Client: The target is nicotinamidase from Actinomycetes, possibly a single domain of it: MDEVDVVGIATDHCVRATALDAARAGFTTTVLLDLTAGVAAPTVATAVDQLREAGVALRGEPRVG

The starting minibinder is: SEEELEEEEREEREIVEEVLSGLPKPIVEKILKALHGPFVFRKGEPIPPVNPAPKSLVKSPKYRRLRRKHFKEIVEKIKEYIKRAEAAQ

This is the structural model for those sequences.
Amino acid sequence: MDEVDVVGIATDHCVRATALDAARAGFTTTVLLDLTAGVAAPTVATAVDQLREAGVALRGEPRVG
Amino acid sequence: SEEELEEEEREEREIVEEVLSGLPKPIVEKILKALHGPFVFRKGEPIPPVNPAPKSLVKSPKYRRLRRKHFKEIVEKIKEYIKRAEAAQ
């Protein structure tokens, strides 16, 4: 099983979308949250919940705003 | 304005080139091609982005402000991440 790490800006937008797609494609997927920044606290919280529910591993905490 | 966005993107490319200058050029070039995408790494190697930020997001004031605030620090951390992955090989 291929492993991928996802980082960048923004946690709650394209990072979330890319990590979810990778998980659905069968990659063992990790988001390195310390290497991300998110636009807004509510959407970051939702994104983190969605990633966790999809089986994406999360490391650290994102910058918000 | 579109001129301000182009200047911001030029500054971001300069940050990448400066911060990552010690890394192999093919790695730096892949990161430059994914400037507005999330960065995806497989075994520490960058791979082409699949979900770049849409232009409506790229132009938005909140997103641009977020990038101005955090972009350099995130690039610095990506450098450390890549170096650790290389050392582990």

Consultant: All structures and binding effects here are computed predictions, not measurements.

Client: What happens with the binder changes p.Lys62Arg, p.Glu73Asp and p.Lys77Arg?

Consultant: Predicted binding is about the same, so the starting design remains the parent sequence. All three sit in helix 4 and preserve charge. Arg62 still rests on target Val39, Asp73 keeps the salt bridge to target Arg63, and Arg77 stays against target Leu35, near the like charge of Arg63.

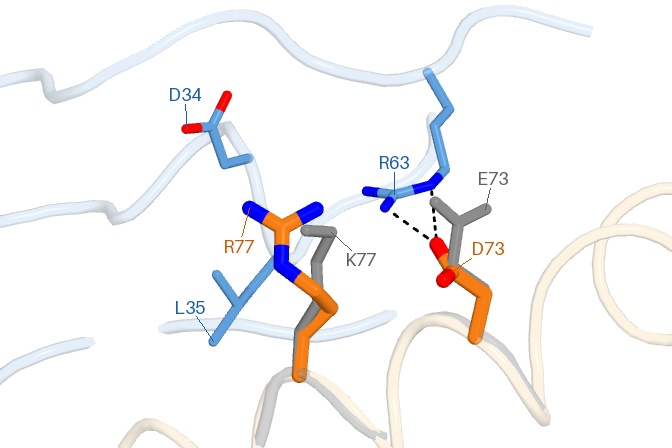
Changes p.Lys77Arg and p.Glu73Asp, with old side chains gray, new ones orange, and target Asp34, Leu35 and Arg63 blue. Throughout, dashed lines are the polar contacts of just the one model drawn; the text counts only contacts that most of the models share.

Client: And p.Pro38Asn, p.Glu73Trp and p.Ile74Tyr?

Consultant: This mutant is predicted to bind worse and is dropped. Loop residue Asn38 keeps proline's contacts and adds a hydrogen bond to target Thr18. However, Trp73 trades the salt bridge for packing, and Tyr74 abandons target Leu35, Thr36, Ala37 and Arg63, touching only Gly8 and Ile9. The ring may not fit where isoleucine does.

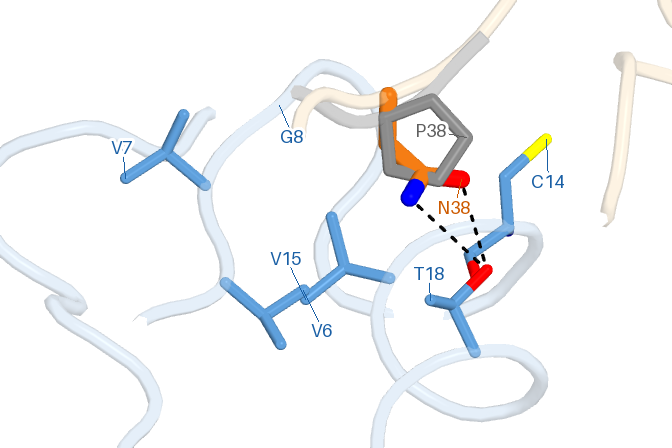
Change p.Pro38Asn beside target Cys14, Val15 and Thr18.

Client: What about p.Arg42Asp, p.Arg67Lys and p.Ile78Tyr?

Consultant: Predicted binding is worse, so the parent sequence stays. Loop position 42 loses its salt bridge to target Asp2. In helix 4, Lys67 still meets target Ile9, and Tyr78 reaches target Leu35 as well as Val7. Binder Asn51 and Tyr63 also lose packing, so the cost may be spread out.

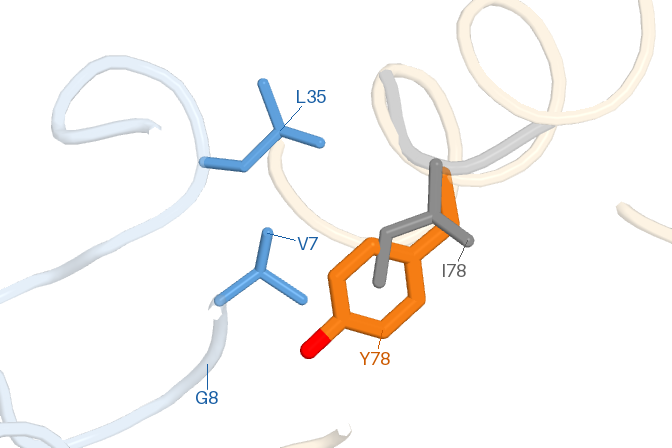
Change p.Ile78Tyr with target Val7, Gly8 and Leu35.

Client: Suppose p.Arg42Asp comes with p.Leu66Thr and p.Lys77Trp?

Consultant: That mutant is predicted to bind about as well, and is not adopted. The bridge to target Asp2 goes again. In helix 4, Leu66 covers target Ile9, Ala37, Gly38, Val39 and Gly65, whereas Thr66 reaches only Ala37. Possibly in compensation, Trp77 lies against target Asp34 and Leu35 and removes a positive charge beside Arg63, while binder Tyr63, Phe71 and Glu73 gain packing.

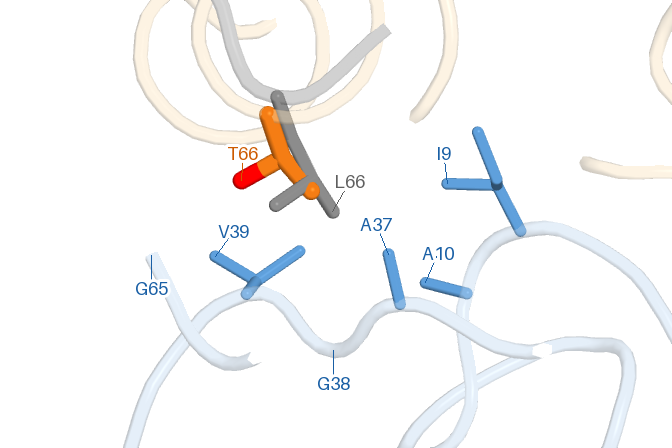
Change p.Leu66Thr near target Ile9, Ala37, Val39 and Gly65.

Client: How do p.Ile31Asn, p.Asn51Glu and p.Tyr81Arg fare?

Consultant: They are predicted to make binding far worse, and are discarded. Loop residue Asn51 touches target Ala17 and Thr18 and hydrogen-bonds to Asp21; glutamate loses all that and probably repels the aspartate. Arg81 in helix 4 replaces a hydrogen bond to target Asp5 with a salt bridge. Position 31 in helix 2 has no lasting target contact, though a polar residue there might unsettle the binder's fold.

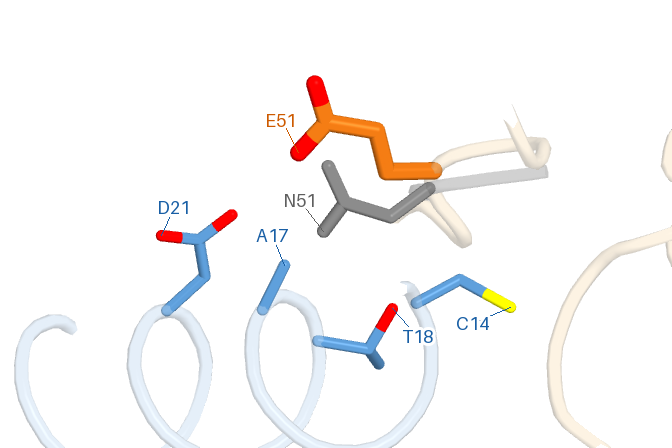
Change p.Asn51Glu with target Ala17, Thr18 and Asp21.

Client: What of p.Phe41Leu, p.Asn51Ala and p.Ile74Pro?

Consultant: The mutant is predicted to bind far worse, so the parent sequence holds. Leu41 keeps the binder strand's backbone hydrogen bond to target Asp5. Ala51 bonds to target Thr18 through backbone but loses the bond to Asp21. Pro74 gives up isoleucine's broad packing, merely grazing target Leu35, and proline may also distort helix 4.

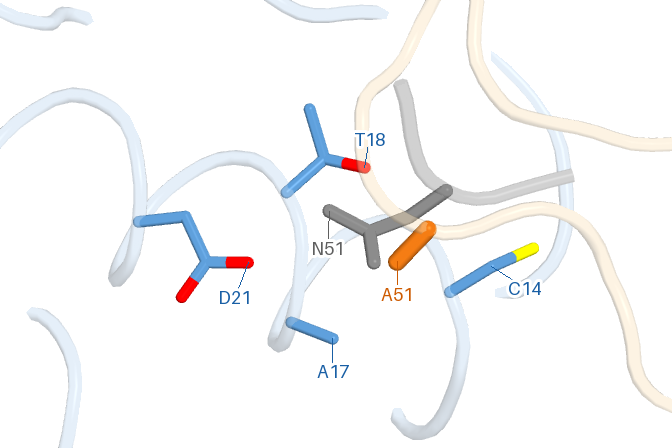
Change p.Asn51Ala beside target Ala17, Thr18 and Asp21.

Client: And p.Leu66Ile, p.Ile74Leu and p.Lys77Glu?

Consultant: Worse binding is predicted, and none is kept. Ile66 loses target Ile9, Gly38 and Val39, while Leu74 loses target Ala37 and Arg63. Glu77 removes the like charge near target Arg63 but forms no salt bridge. Since the Thr66 mutant tolerates lost contacts, thinning the packing at both 66 and 74 may be what matters.

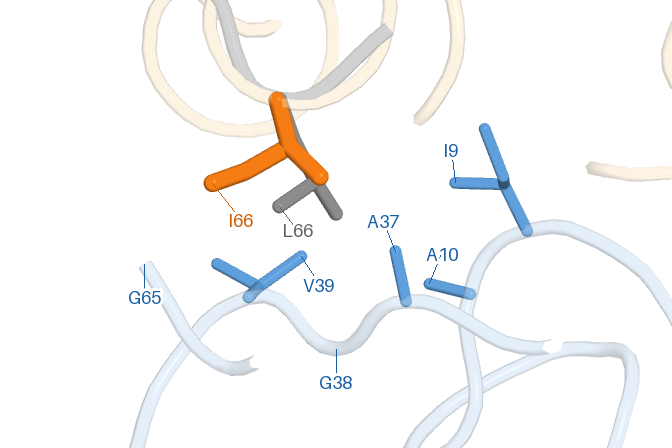
Change p.Leu66Ile near target Ile9, Ala37, Val39 and Gly65.

Client: What do p.Phe39Tyr, p.Tyr63Phe and p.Ala85Lys do?

Consultant: This mutant is predicted to bind better and becomes the parent sequence. On the binder's strand, Tyr39 keeps the backbone hydrogen bond to target Val7 and extends its packing to Gly8. In helix 4, Phe63 holds target Ile9 and Ala10 without needing a hydroxyl. Lys85 forms a salt bridge to target Asp5, where alanine makes no stable contact. Any of these could contribute.

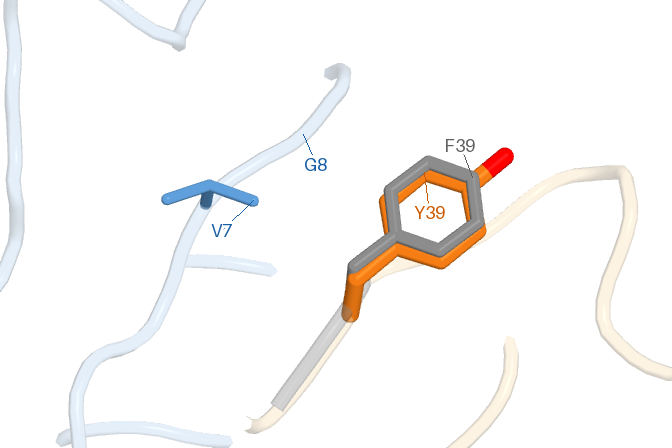
Change p.Phe39Tyr with target Val7 and Gly8.

Client: How about p.Val19Ala, p.Tyr39Phe and p.Arg84Glu?

Consultant: Predicted binding is essentially unchanged, so the parent sequence keeps Tyr39. Binder positions 19 and 84, in helices 1 and 4, have no persistent target contact. Phe39 retains target Val7 but loses Gly8. That hints that the previous gain owes more to Phe63 or Lys85, though it separates neither.

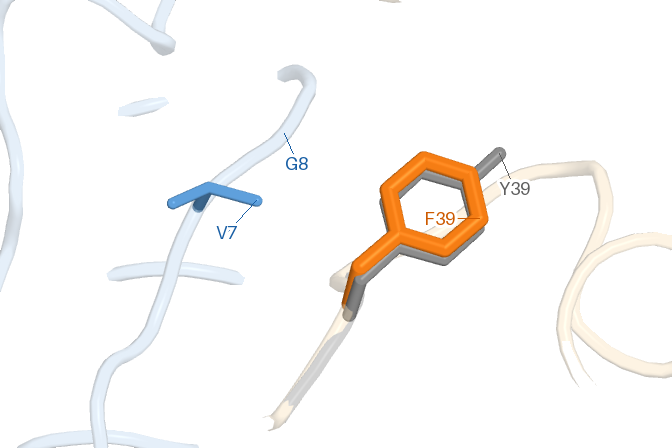
Change p.Tyr39Phe with target Val7 and Gly8.

Client: And p.Arg42Thr, p.Leu57Thr and p.Leu66Asp?

Consultant: Binding is predicted to be far worse, and the mutant is set aside. Thr42 swaps the salt bridge to target Asp2 for a hydrogen bond to the backbone of target Glu3. In helix 3, Leu57 rests on target His13 and Cys14, but threonine only brushes His13. Asp66 retains just target Gly65, and a charge facing this largely nonpolar patch probably costs more than neutral threonine does.

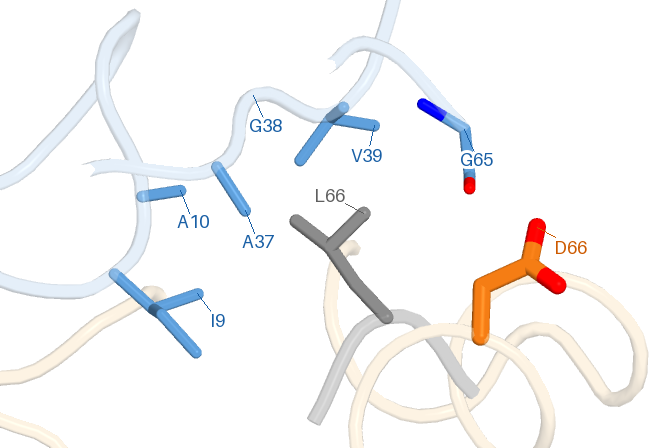
Change p.Leu66Asp near target Ile9, Ala37, Val39 and Gly65.

Client: What comes of p.Tyr39Trp, p.Glu73Ile and p.Tyr81Lys?

Consultant: The mutant is predicted to bind worse, leaving the parent sequence in place. Trp39 makes the same contacts as tyrosine. Ile73 touches target Arg63 but cannot form the salt bridge, while Lys81 keeps its packing and gains a bridge to target Asp5. With one bridge traded for another, the contacts don't clearly explain the decline.

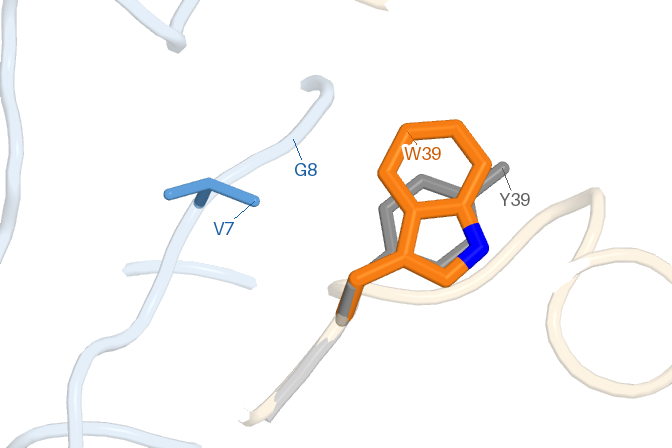
Change p.Tyr39Trp beside target Val7 and Gly8.

Client: What about p.Val50Ser, p.Asn51His and p.Val58Ile?

Consultant: Better binding is predicted, and all three enter the parent sequence. Unlike valine, Ser50 hydrogen-bonds to target Asp21. His51 keeps asparagine's bonds to target Thr18 and Asp21 and spreads its packing from Thr18 to Ala17 and Asp21. Position 58 in helix 3 makes no regular target contact either way, so the polar loop pair is the likelier cause.

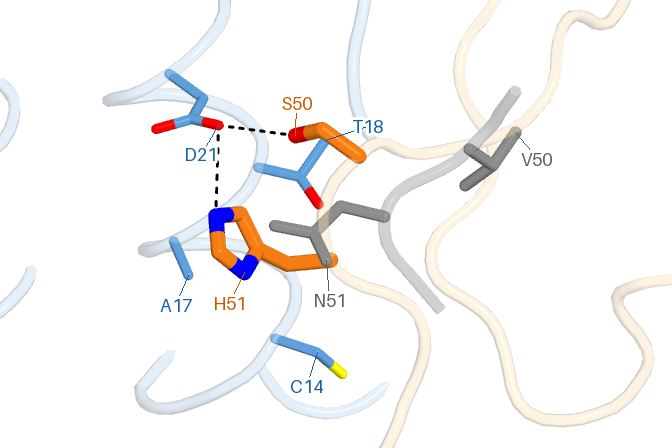
Changes p.Asn51His and p.Val50Ser with target Ala17, Thr18 and Asp21.

Client: How do p.Pro38Tyr, p.Tyr39Asn and p.Glu73Asp compare?

Consultant: This one is predicted to bind worse and is dropped. Pro38 nestles against target Cys14, Val15 and Thr18, and tyrosine loses them all. Asn39 still pairs with target Val7 but loses Gly8. Asp73 keeps its salt bridge and is tolerated in the first mutant, which points toward the other two changes.

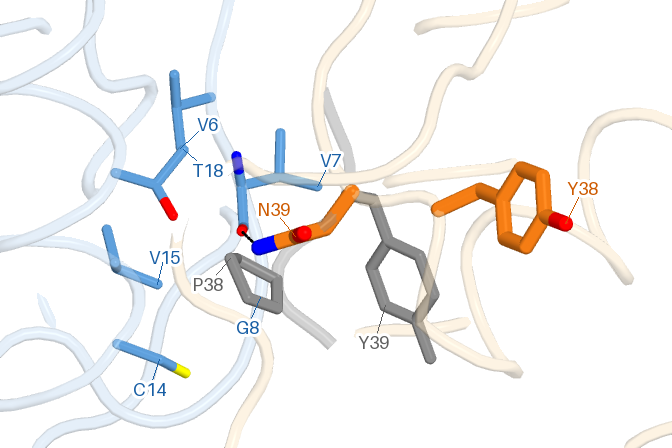
Changes p.Tyr39Asn and p.Pro38Tyr near target Val7, Gly8, Cys14, Val15 and Thr18.

Client: And p.His51Asn, p.Pro52Ala and p.Phe63Gln?

Consultant: The prediction is worse binding, so the parent sequence stands. Asn51 keeps the hydrogen bonds but no longer packs against target Asp21, and Ala52 loses proline's faint touch on target Cys14. Gln63 leaves target Ile9 and Ala10 for target Val39, perhaps because an amide suits that nonpolar surface less than a ring.

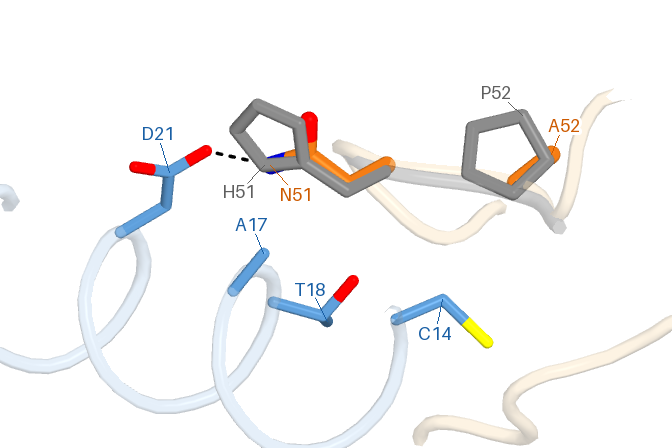
Changes p.His51Asn and p.Pro52Ala with target Cys14, Ala17, Thr18 and Asp21.

Client: What happens with p.His51Arg, p.Phe63Ile and p.Arg67Phe?

Consultant: The mutant is predicted to bind worse and is not kept. Arg51 gains a salt bridge to target Asp21, but loses packing against Thr18 and approaches the target's positive Arg24. Ile63 loses target Ile9 and scarcely reaches Ala10, while Phe67 touches Ile9 as arginine does. Repulsion and the missing ring at 63 may both count.

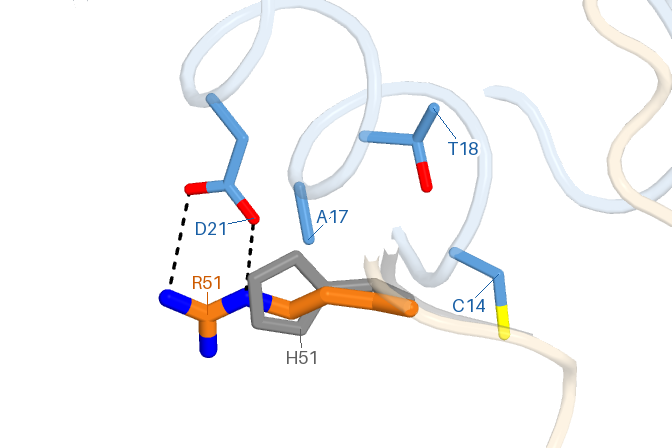
Change p.His51Arg beside target Ala17, Thr18 and Asp21.

Client: And p.Ala53Trp, p.Glu73Asn and p.Tyr81Trp?

Consultant: Far worse binding is predicted, so these are rejected. Where Ala53 just skims target Cys14, tryptophan presses against Cys14 and Ile9 and bonds to the latter's backbone. Yet binder His51 and Leu57 lose packing, suggesting that the bulk displaces the loop. Asn73 forfeits the salt bridge to target Arg63, and Trp81 keeps its packing but loses the hydrogen bond to target Asp5.

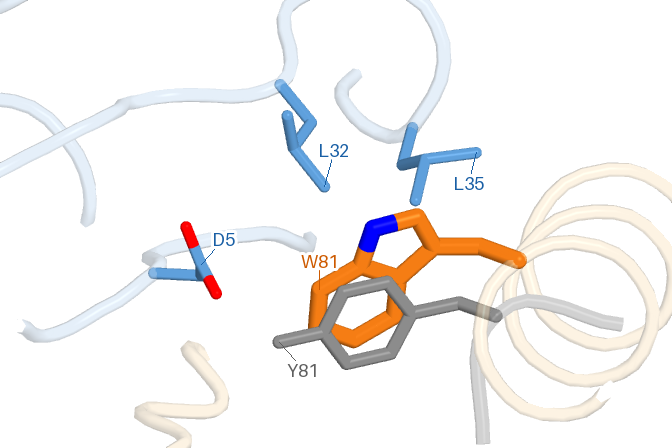
Change p.Tyr81Trp with target Asp5, Leu32 and Leu35.

Client: Which design comes out best overall?

Consultant: The one carrying p.Phe39Tyr, p.Val50Ser, p.Asn51His, p.Val58Ile, p.Tyr63Phe and p.Ala85Lys. It is predicted to bind better than the start, with a confidently modelled interface.

Its sequence is: SEEELEEEEREEREIVEEVLSGLPKPIVEKILKALHGPYVFRKGEPIPPSHPAPKSLIKSPKFRRLRRKHFKEIVEKIKEYIKRKEAAQ

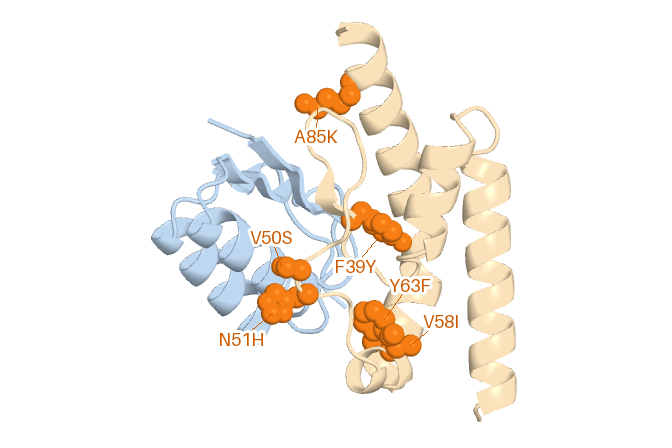
The whole final complex, with the target pale blue, the binder pale orange and side chains that differ from the start as orange spheres.

Client: What does this target want from a binder?

Consultant: The changes come in groups, so individual preferences are inferences. The predictions favor a strand whose backbone pairs with target Val7 and Asp5 through binder positions 39 and 41, with tyrosine or phenylalanine at 39 and compact proline before it. They also favor neutral hydrogen-bonding side chains, Ser50 and His51, at target Asp21.

Along helix 4, they favor nonpolar Phe63, Leu66 and Ile74 over target Ile9 and the target loop from Leu35 to Val39. Polar partners border that patch: an acid at 73 for target Arg63, and Tyr81 and Lys85 for target Asp5.

They disfavor mutants with either charge at binder position 51, aspartate at 66, proline at 74, no aromatic ring at 63, or bulky rings at 38, 53 or 74. An added contact is no assurance of better predicted binding when existing ones are lost alongside it.